# Minibinder design review: enoyl-CoA hydratase

The target was enoyl-CoA hydratase.

Target sequence: MSDEDVKRNIYKIGEIFTMVDQLPQPTIAAINGFAFGGGMELALACDFRVAAAGTQMGLTETSLAIIPGAGGTQRLPRLIGQAKALELILTARRLKAEEALEYGLITAVVKKESLLDECMKFADMMLANGPVALQQAKYAVKQGMNADLQTGLQIERKAYEVTIPTEDRLEALAAFGEKRKPNFKGK

Starting binder: MASLRINFNFEGLSAEERLERLREEREELREFLEENSEFSRDTIIIIPVESLGREGLDDNIRVQVILYNPDGEQELPPVIEDEEEE

Computed backbone of the complex, before any changes:
């Protein structure tokens, strides 16, 4: 493979992970078995990570005399801080699921046989809320974090304004007044 | 419940074959998301990820993209066990 072929390969992988990162829907990576290199970088492009007990994960590319080339050097430190990210990347070491939880890399460790069920339970908690509000809140948090606070507050304001004309906002008010659960329709 | 399977398995592929495979996977993902955009607002996306290599050095990654939505009765997609096809 020529140097140019290697570049095109990694750029295309990065584009795919950027597509995942830019999804408006909340995303949950369900990590089963091992997640190293590109598998870990894909998981980092998701909003949440849930791991089965007994998994290991890491960014091991420096052991091959390369670096994480599809977002790992950028997403990992933004998630767990610079020092822990450098430790993992520069040592190429593997984290056990419990260490990953302690580092803040994952949100939960669950039994292997329950992994998808636990992800679906977490998804159900989000789905109990207004779908437009979920996507706008995710947008405001993620895009706001890419800017200074003042710009981020402007982003939040615009995201909030998207929810104002929705039928779901009016349904929530009606349901509250009637002491019942709202029936959200995503509009 | 809609799902898309993506296999990042490049064993035995030439550089040209890897690039073509990546273009196909990117286009398939784009089409899948566009075809299902009408349901996007009440959907959570679950992405099972597994590196299939030993000892953590791997260019073989199994991925599934699941559009999970609140249809009352929900069935999990079948567990995908996938063998590389010739």
């Amino acid at each position: 493979m020529s140097d140019e072929d290697v570049k095109r390969n990694i750029y295309k992988i990065g584009e795919i992970f950027t597509m995942v990162d830019q999804l408006p829907q909340p995303t949950i990576a369900a990590i089963n078995g091992f997640a190293f290199g590109g598998g870990m970088e894909l998981a980092l492009a998701c909003d949440f990570r849930v791991a089965a007990a007994g998994t290991q994960m890491g960014l091991t590319e420096t052991s091959l005399a390369i670096i994480p080339g599809a977002g790992g050097t950028q997403r990992l430190p933004r998630l767990i801080g610079q020092a822990k990210a450098l430790e993992l990347i520069l040592t190429a070491r593997r984290l056990k699921a419990e260490e990953a939880l302690e580092y803040g890399l994952i949100t939960a460790v669950v039994k292997k046989e329950s992994l998808l069920d636990e992800c679906m339970k977490f998804a159900d908690m989000m789905l109990a809320n207004g779908p437009v509000a979920l996507q706008q809140a995710k947008y405001a948090v993620k895009q706001g974090m890419n800017a200074d606070l003042q710009t981020g507050l402007q982003i939040e304001r615009k995201a909030y304004e998207v929810t104002i004309p929705t039928e779901d906002r009016l349904e929530a008010l009606a349901a509250f007044g009637e002491k019942r659960k709202p029936n959200f329709k995503g509009k | 419940m809609a799902s898309l399977r993506i296999n990042f398995n490049f064993e035995g592929l030439s550089a040209e074959e890897r690039l073509e495979r990546l273009r196909e996977e990117r286009e398939e993902l784009r089409e899948f998301l566009e075809e299902n955009s009408e349901f996007s607002r009440d959907t959570i996306i679950i992405i099972p990820v597994e590196s299939l290599g030993r000892e953590g050095l791997d260019d073989n990654i199994r991925v599934q993209v699941i559009l999970y939505n609140p249809d009352g009765e929900q069935e999990l997609p079948p567990v995908i066990e996938d063998e590389e096809e010739e």

All structures and binding outcomes here were computed by a predictive model, and none was measured.

## The binder's second and third strands

Round 1 tried I47V in the binder's second strand, where Ile47 formed backbone hydrogen bonds with target Ile28 and Ala30 and packed against Cys46. The predicted outcome was a loss of affinity against the starting design, which remained the reference. Valine kept these contacts, and binder Arg18 reached target Met1. The contacts did not explain the loss, though one less carbon may have loosened the packing.

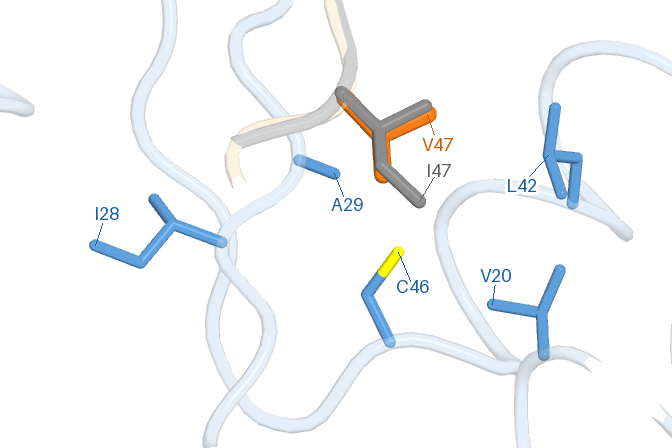
I47V, with the old side chain gray, the new one orange, and target residues including Ile28, Leu42 and Cys46 blue. In every panel, a dashed line is a polar contact in that particular model; the text goes by what most predictions agree on, which may be fewer bonds.

Round 2 made I61N in the third strand, where Ile61 lay against target Gly38 and Gly39. The edit was predicted to disfavor binding. No reliable pose emerged. Glycines leave backbone exposed for close packing, which a nonpolar side chain probably supplied better than an amide.

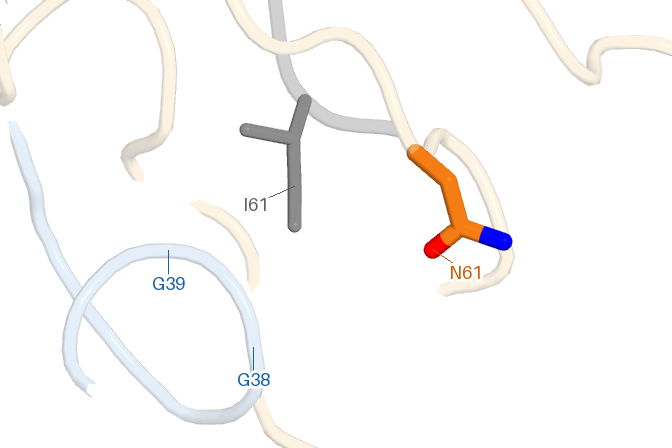
I61N beside target Gly38 and Gly39.

## The first helix, second strand and flanking loops

Round 3 introduced R30E in the first helix, where Arg30 only grazed target Met19. Predicted binding improved, and this became the reference. Glu30 packed against Met19, and binder Leu76 reached target Leu116. No salt bridge appeared, so the benefit may have come from glutamate's methylene groups resting on the methionine.

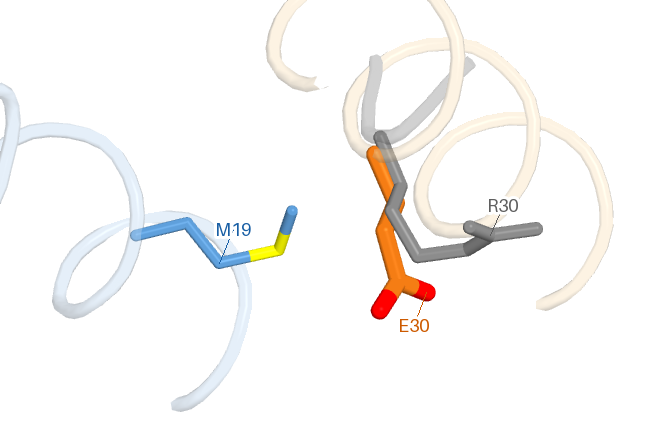
R30E beside target Met19.

Round 4 tested L29F at the neighboring leucine, which packed against target Met19. Incorporating it sharply reduced predicted affinity. Phe29 touched target Ile16 and Val20 as well as Met19, and binder Ser51 gained a hydrogen bond to the backbone of target Phe34. Despite the extra contacts, the rigid ring may have fitted poorly between the helices.

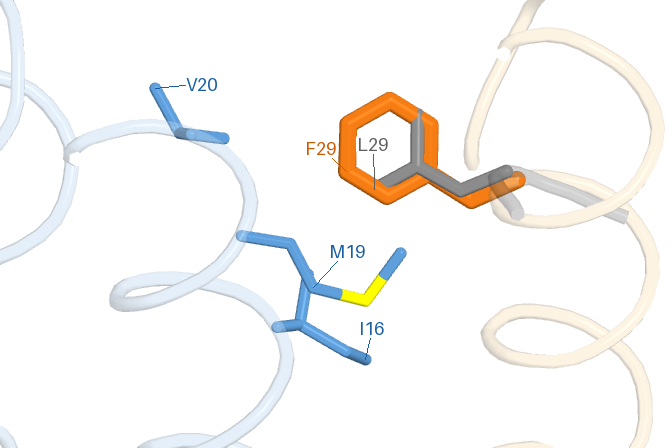
L29F with target Ile16, Met19 and Val20.

Round 5 made R54W in the loop after the second strand. Arg54 packed against target Phe34, and its backbone hydrogen-bonded to Arg94. The variant was expected to bind more weakly than the reference. Trp54 lost both contacts and merely brushed target Leu64, suggesting that the indole could not lie where the flexible arginine had.

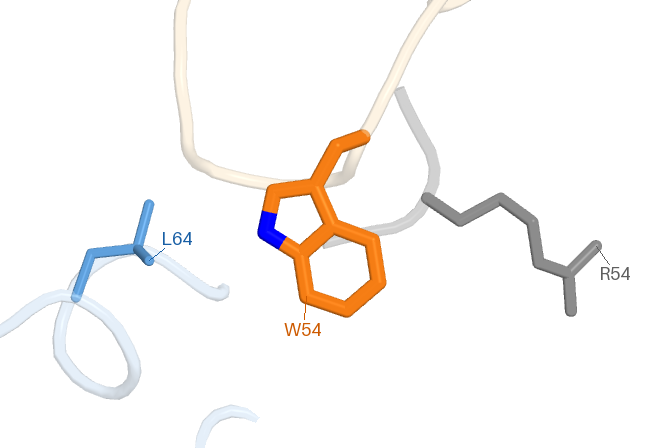
R54W near target Leu64.

Round 6 tried I47D at the isoleucine that paired with target Ile28 and Ala30 and touched Cys46. Against the reference, predicted binding was far weaker. The model could not place the binder with confidence. Burying a carboxylate among nonpolar residues is costly, and together with the valine result this suggested a site needing both hydrophobicity and sufficient bulk.

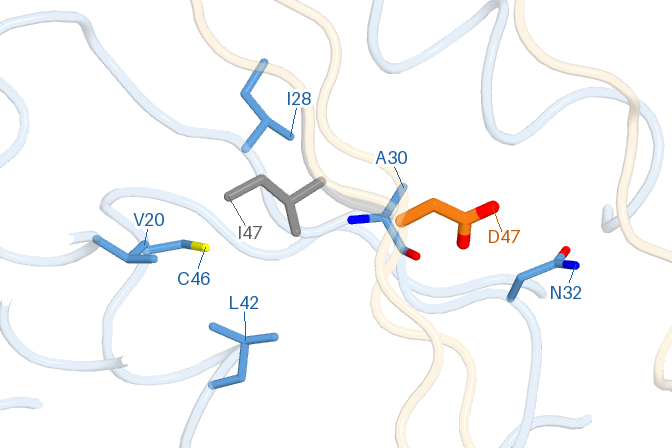
I47D among target Val20, Ile28, Ala30, Leu42 and Cys46.

Round 7 introduced R41D in the loop before the second strand, where Arg41 made only glancing contact with target Pro131 and Gly186. The predicted outcome was a gain of affinity, and the edit joined R30E in the reference. Asp41 brushed those residues and target Gln135, while binder Leu76 left target Leu116. Such faint contacts explained little, although a negative charge may have better suited the target's lysine-bearing C-terminus.

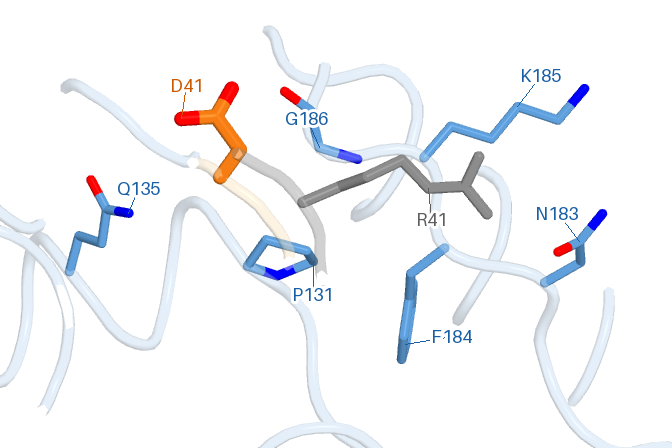
R41D near target Pro131, Gln135, Lys185 and Gly186.

Round 8 tested G56W at a loop glycine that sat lightly against target Phe36 and Thr60. The edit strongly disfavored binding in the prediction. Trp56 only skimmed target Leu64, and binder Ser51 stopped packing against target Phe34. The loop probably needed glycine's small size or backbone freedom.

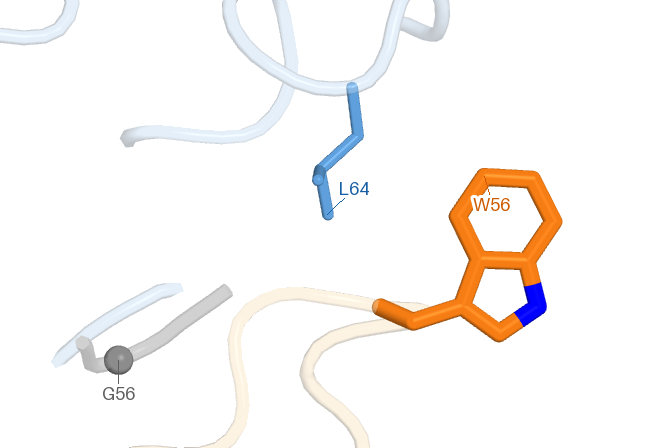
G56W near target Leu64.

Round 9 made V49S in the second strand. Val49 formed backbone hydrogen bonds with target Ala30 and Asn32 and packed against Gly39 and Leu42. Introducing serine brought a steep decline in predicted binding. The pose became uncertain, plausibly because serine offered less nonpolar surface and favors strands less than valine does.

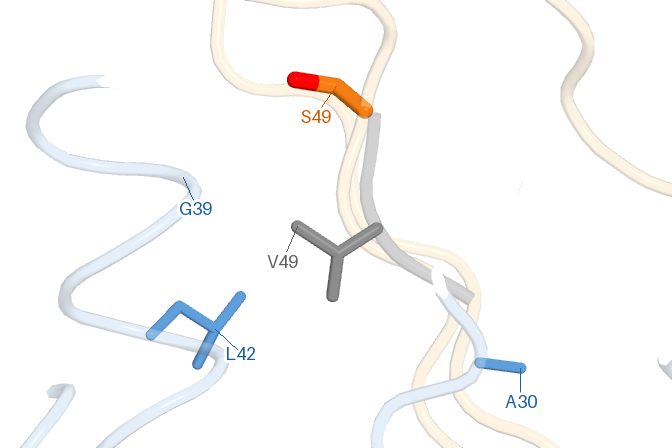
V49S with target Ala30, Gly39 and Leu42.

## The target's N-terminal helix

Round 10 tried L29D at the binder leucine resting on target Met19. Incorporating it greatly reduced predicted affinity. Asp29 scarcely reached target Ile16, and the binder shifted. Its Ala15 and Leu22 lost contacts at the target's N-terminal end, while its Asn36 and Ser37 met target Gln25 and Pro24, respectively. A short, charged side chain seemed unable to hold the helix on this nonpolar patch.

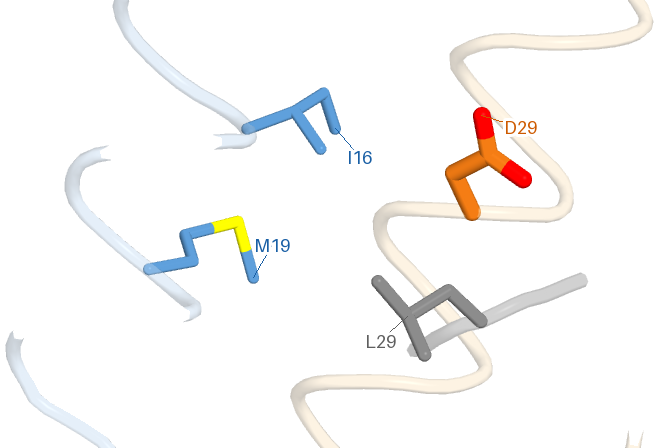
L29D with target Ile16 and Met19.

Round 11 tested L22A, where the binder's leucine packed against target Asn9, Lys12 and Ile13. The variant was expected to bind much more weakly than the reference. Ala22 made no consistent target contact, so a methyl group was probably too short to bridge the helices.

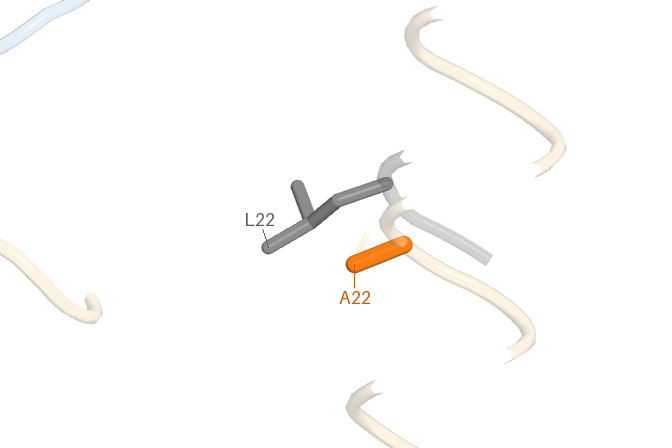
Close-up of L22A in the binder's first helix.

Round 12 made A15T near the start of the binder's helix, where Ala15 touched target Met1 and Asp5. Relative to the reference, modelled binding was far weaker. Thr15 retained only Met1. Its branched side chain may have crowded a close approach or unsettled the helix.

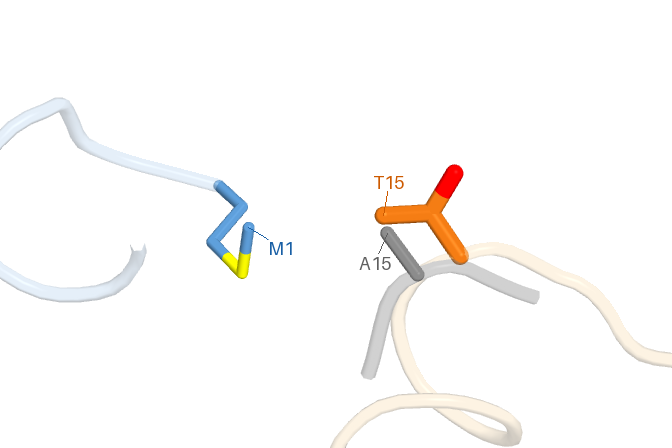
A15T beside target Met1.

Round 13 introduced L29Y, again at the leucine against target Met19. The predicted outcome was a large loss of affinity. Tyr29 kept Met19 and binder Asp42 gained target Pro131, but binder Leu33 lost target Leu23. With both aromatics and aspartate faring badly, position 29 appeared to need a medium-sized aliphatic side chain.

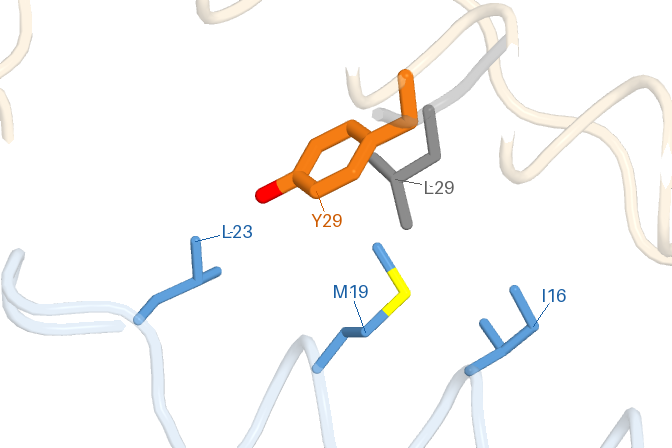
L29Y with target Ile16, Met19 and Leu23.

## The strand pairing and the loop contacts

Round 14 tried I45L in the second strand. Ile45 formed backbone hydrogen bonds with target Pro26 and Ile28 and packed against Leu23, Gln25 and Thr27. The edit was predicted to disfavor binding heavily. Leu45 preserved all these contacts. Elsewhere, binder Val79 gained target Asn32, and binder Ser51 lost its packing on target Phe34. The local contacts left the drop unexplained, though isoleucine's β-branching may have stabilized the strand.

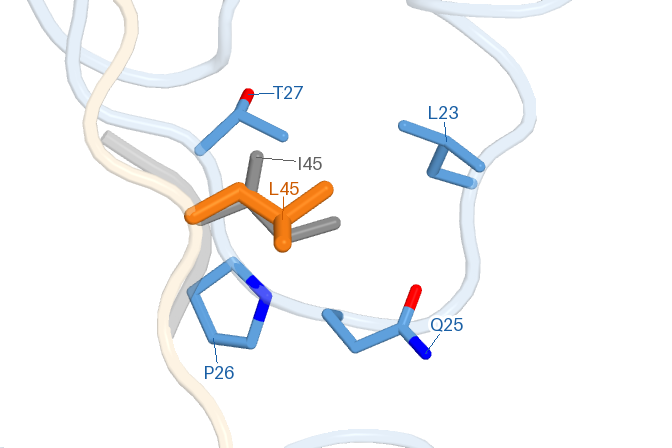
I45L with target Leu23, Gln25, Pro26 and Thr27.

Round 15 tested E55L at a loop glutamate that held target Arg94 through a salt bridge and a backbone hydrogen bond. Introducing leucine produced a large decline in predicted binding. Leu55 hardly touched Arg94, and Ser51 again lost its packing on target Phe34. New contacts from binder Arg18 and Leu57 to target Met1 and Glu61, respectively, apparently could not replace the charge pair.

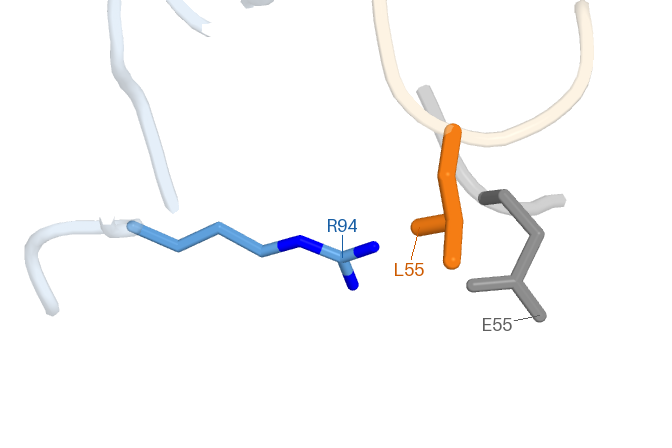
E55L beside target Arg94.

Round 16 made S40G, where the backbone of binder Ser40 hydrogen-bonded to target Gln135. Incorporating it boosted predicted affinity, and the edit was carried into the reference. Gly40 kept the bond. Binder Glu38 gained a backbone hydrogen bond to target Gln25, and binder Phe39 packed against target Val132 and Gln135, although Val49 lost target Leu42. Glycine's flexibility probably let its neighbors settle onto the surface.

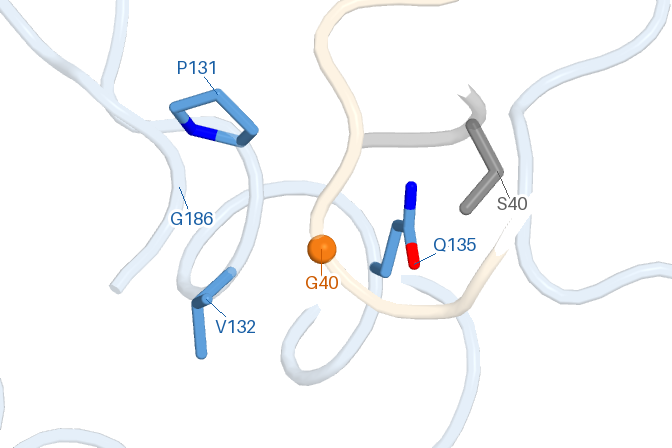
S40G near target Pro131, Val132 and Gln135.

Round 17 tried P70K at a loop proline that packed against target Leu127. The variant was expected to bind more weakly than the reference. Lys70 still touched Leu127, but binder Phe39 lost target Val162 and binder Val49 lost target Ile31. Proline's rigidity may have helped position the binder, though the link to these distant contacts was unclear.

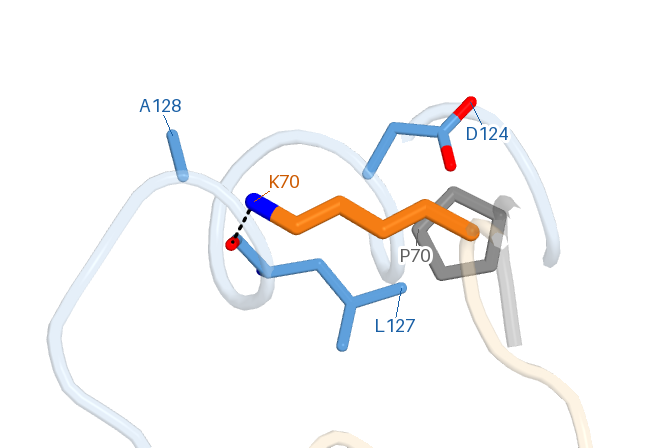
P70K with target Asp124, Leu127 and Ala128.

## What the target wants from a binder

The best design combined R30E, R41D and S40G. It was predicted to bind far better than the starting design, with a confidently modelled interface.

Final binder: MASLRINFNFEGLSAEERLERLREEREELEEFLEENSEFGDDTIIIIPVESLGREGLDDNIRVQVILYNPDGEQELPPVIEDEEEE

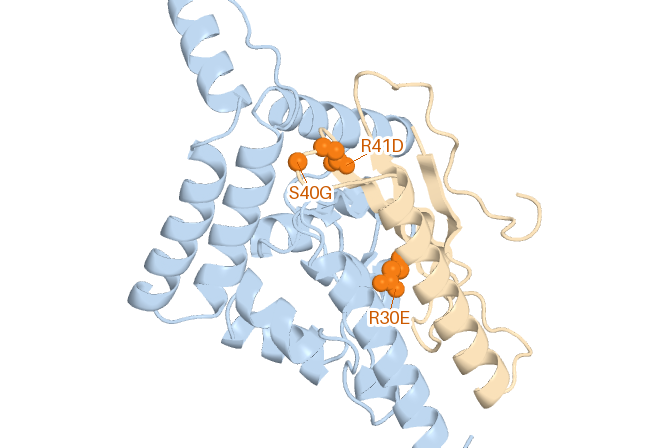
The final complex, with the target pale blue, the binder pale orange and side chains differing from the start as orange spheres.

The predictions favored a binder strand paired with the target's backbone from Pro26 to Phe34, carrying β-branched, nonpolar side chains at Ile45, Ile47 and Val49. Ile61, against the target's two glycines, supported it. Along the target's N-terminal helix, they favored a small Ala15, leucines at binder positions 22 and 29, and Glu30 beside target Met19.

In the binder's loops, the preferred arrangement was Arg54 on target Phe34, Glu55 paired with target Arg94, glycine at 56 and proline at 70. Near target Gln25 and Gln135, the predictions favored a flexible Gly40 followed by Asp41, which hydrogen-bonded to both glutamines in the final model. Binder Tyr68 and Ile44 also packed against the target helix bearing Ala123 and Leu127, but neither was varied.

The predictions argued against polar or smaller residues at the nonpolar anchors, aromatics at positions 29, 54 and 56, and removal of the salt bridge to target Arg94. Even conservative edits to the paired strand lowered predicted affinity, while all three gains came at residues whose side chains had made little contact with the target.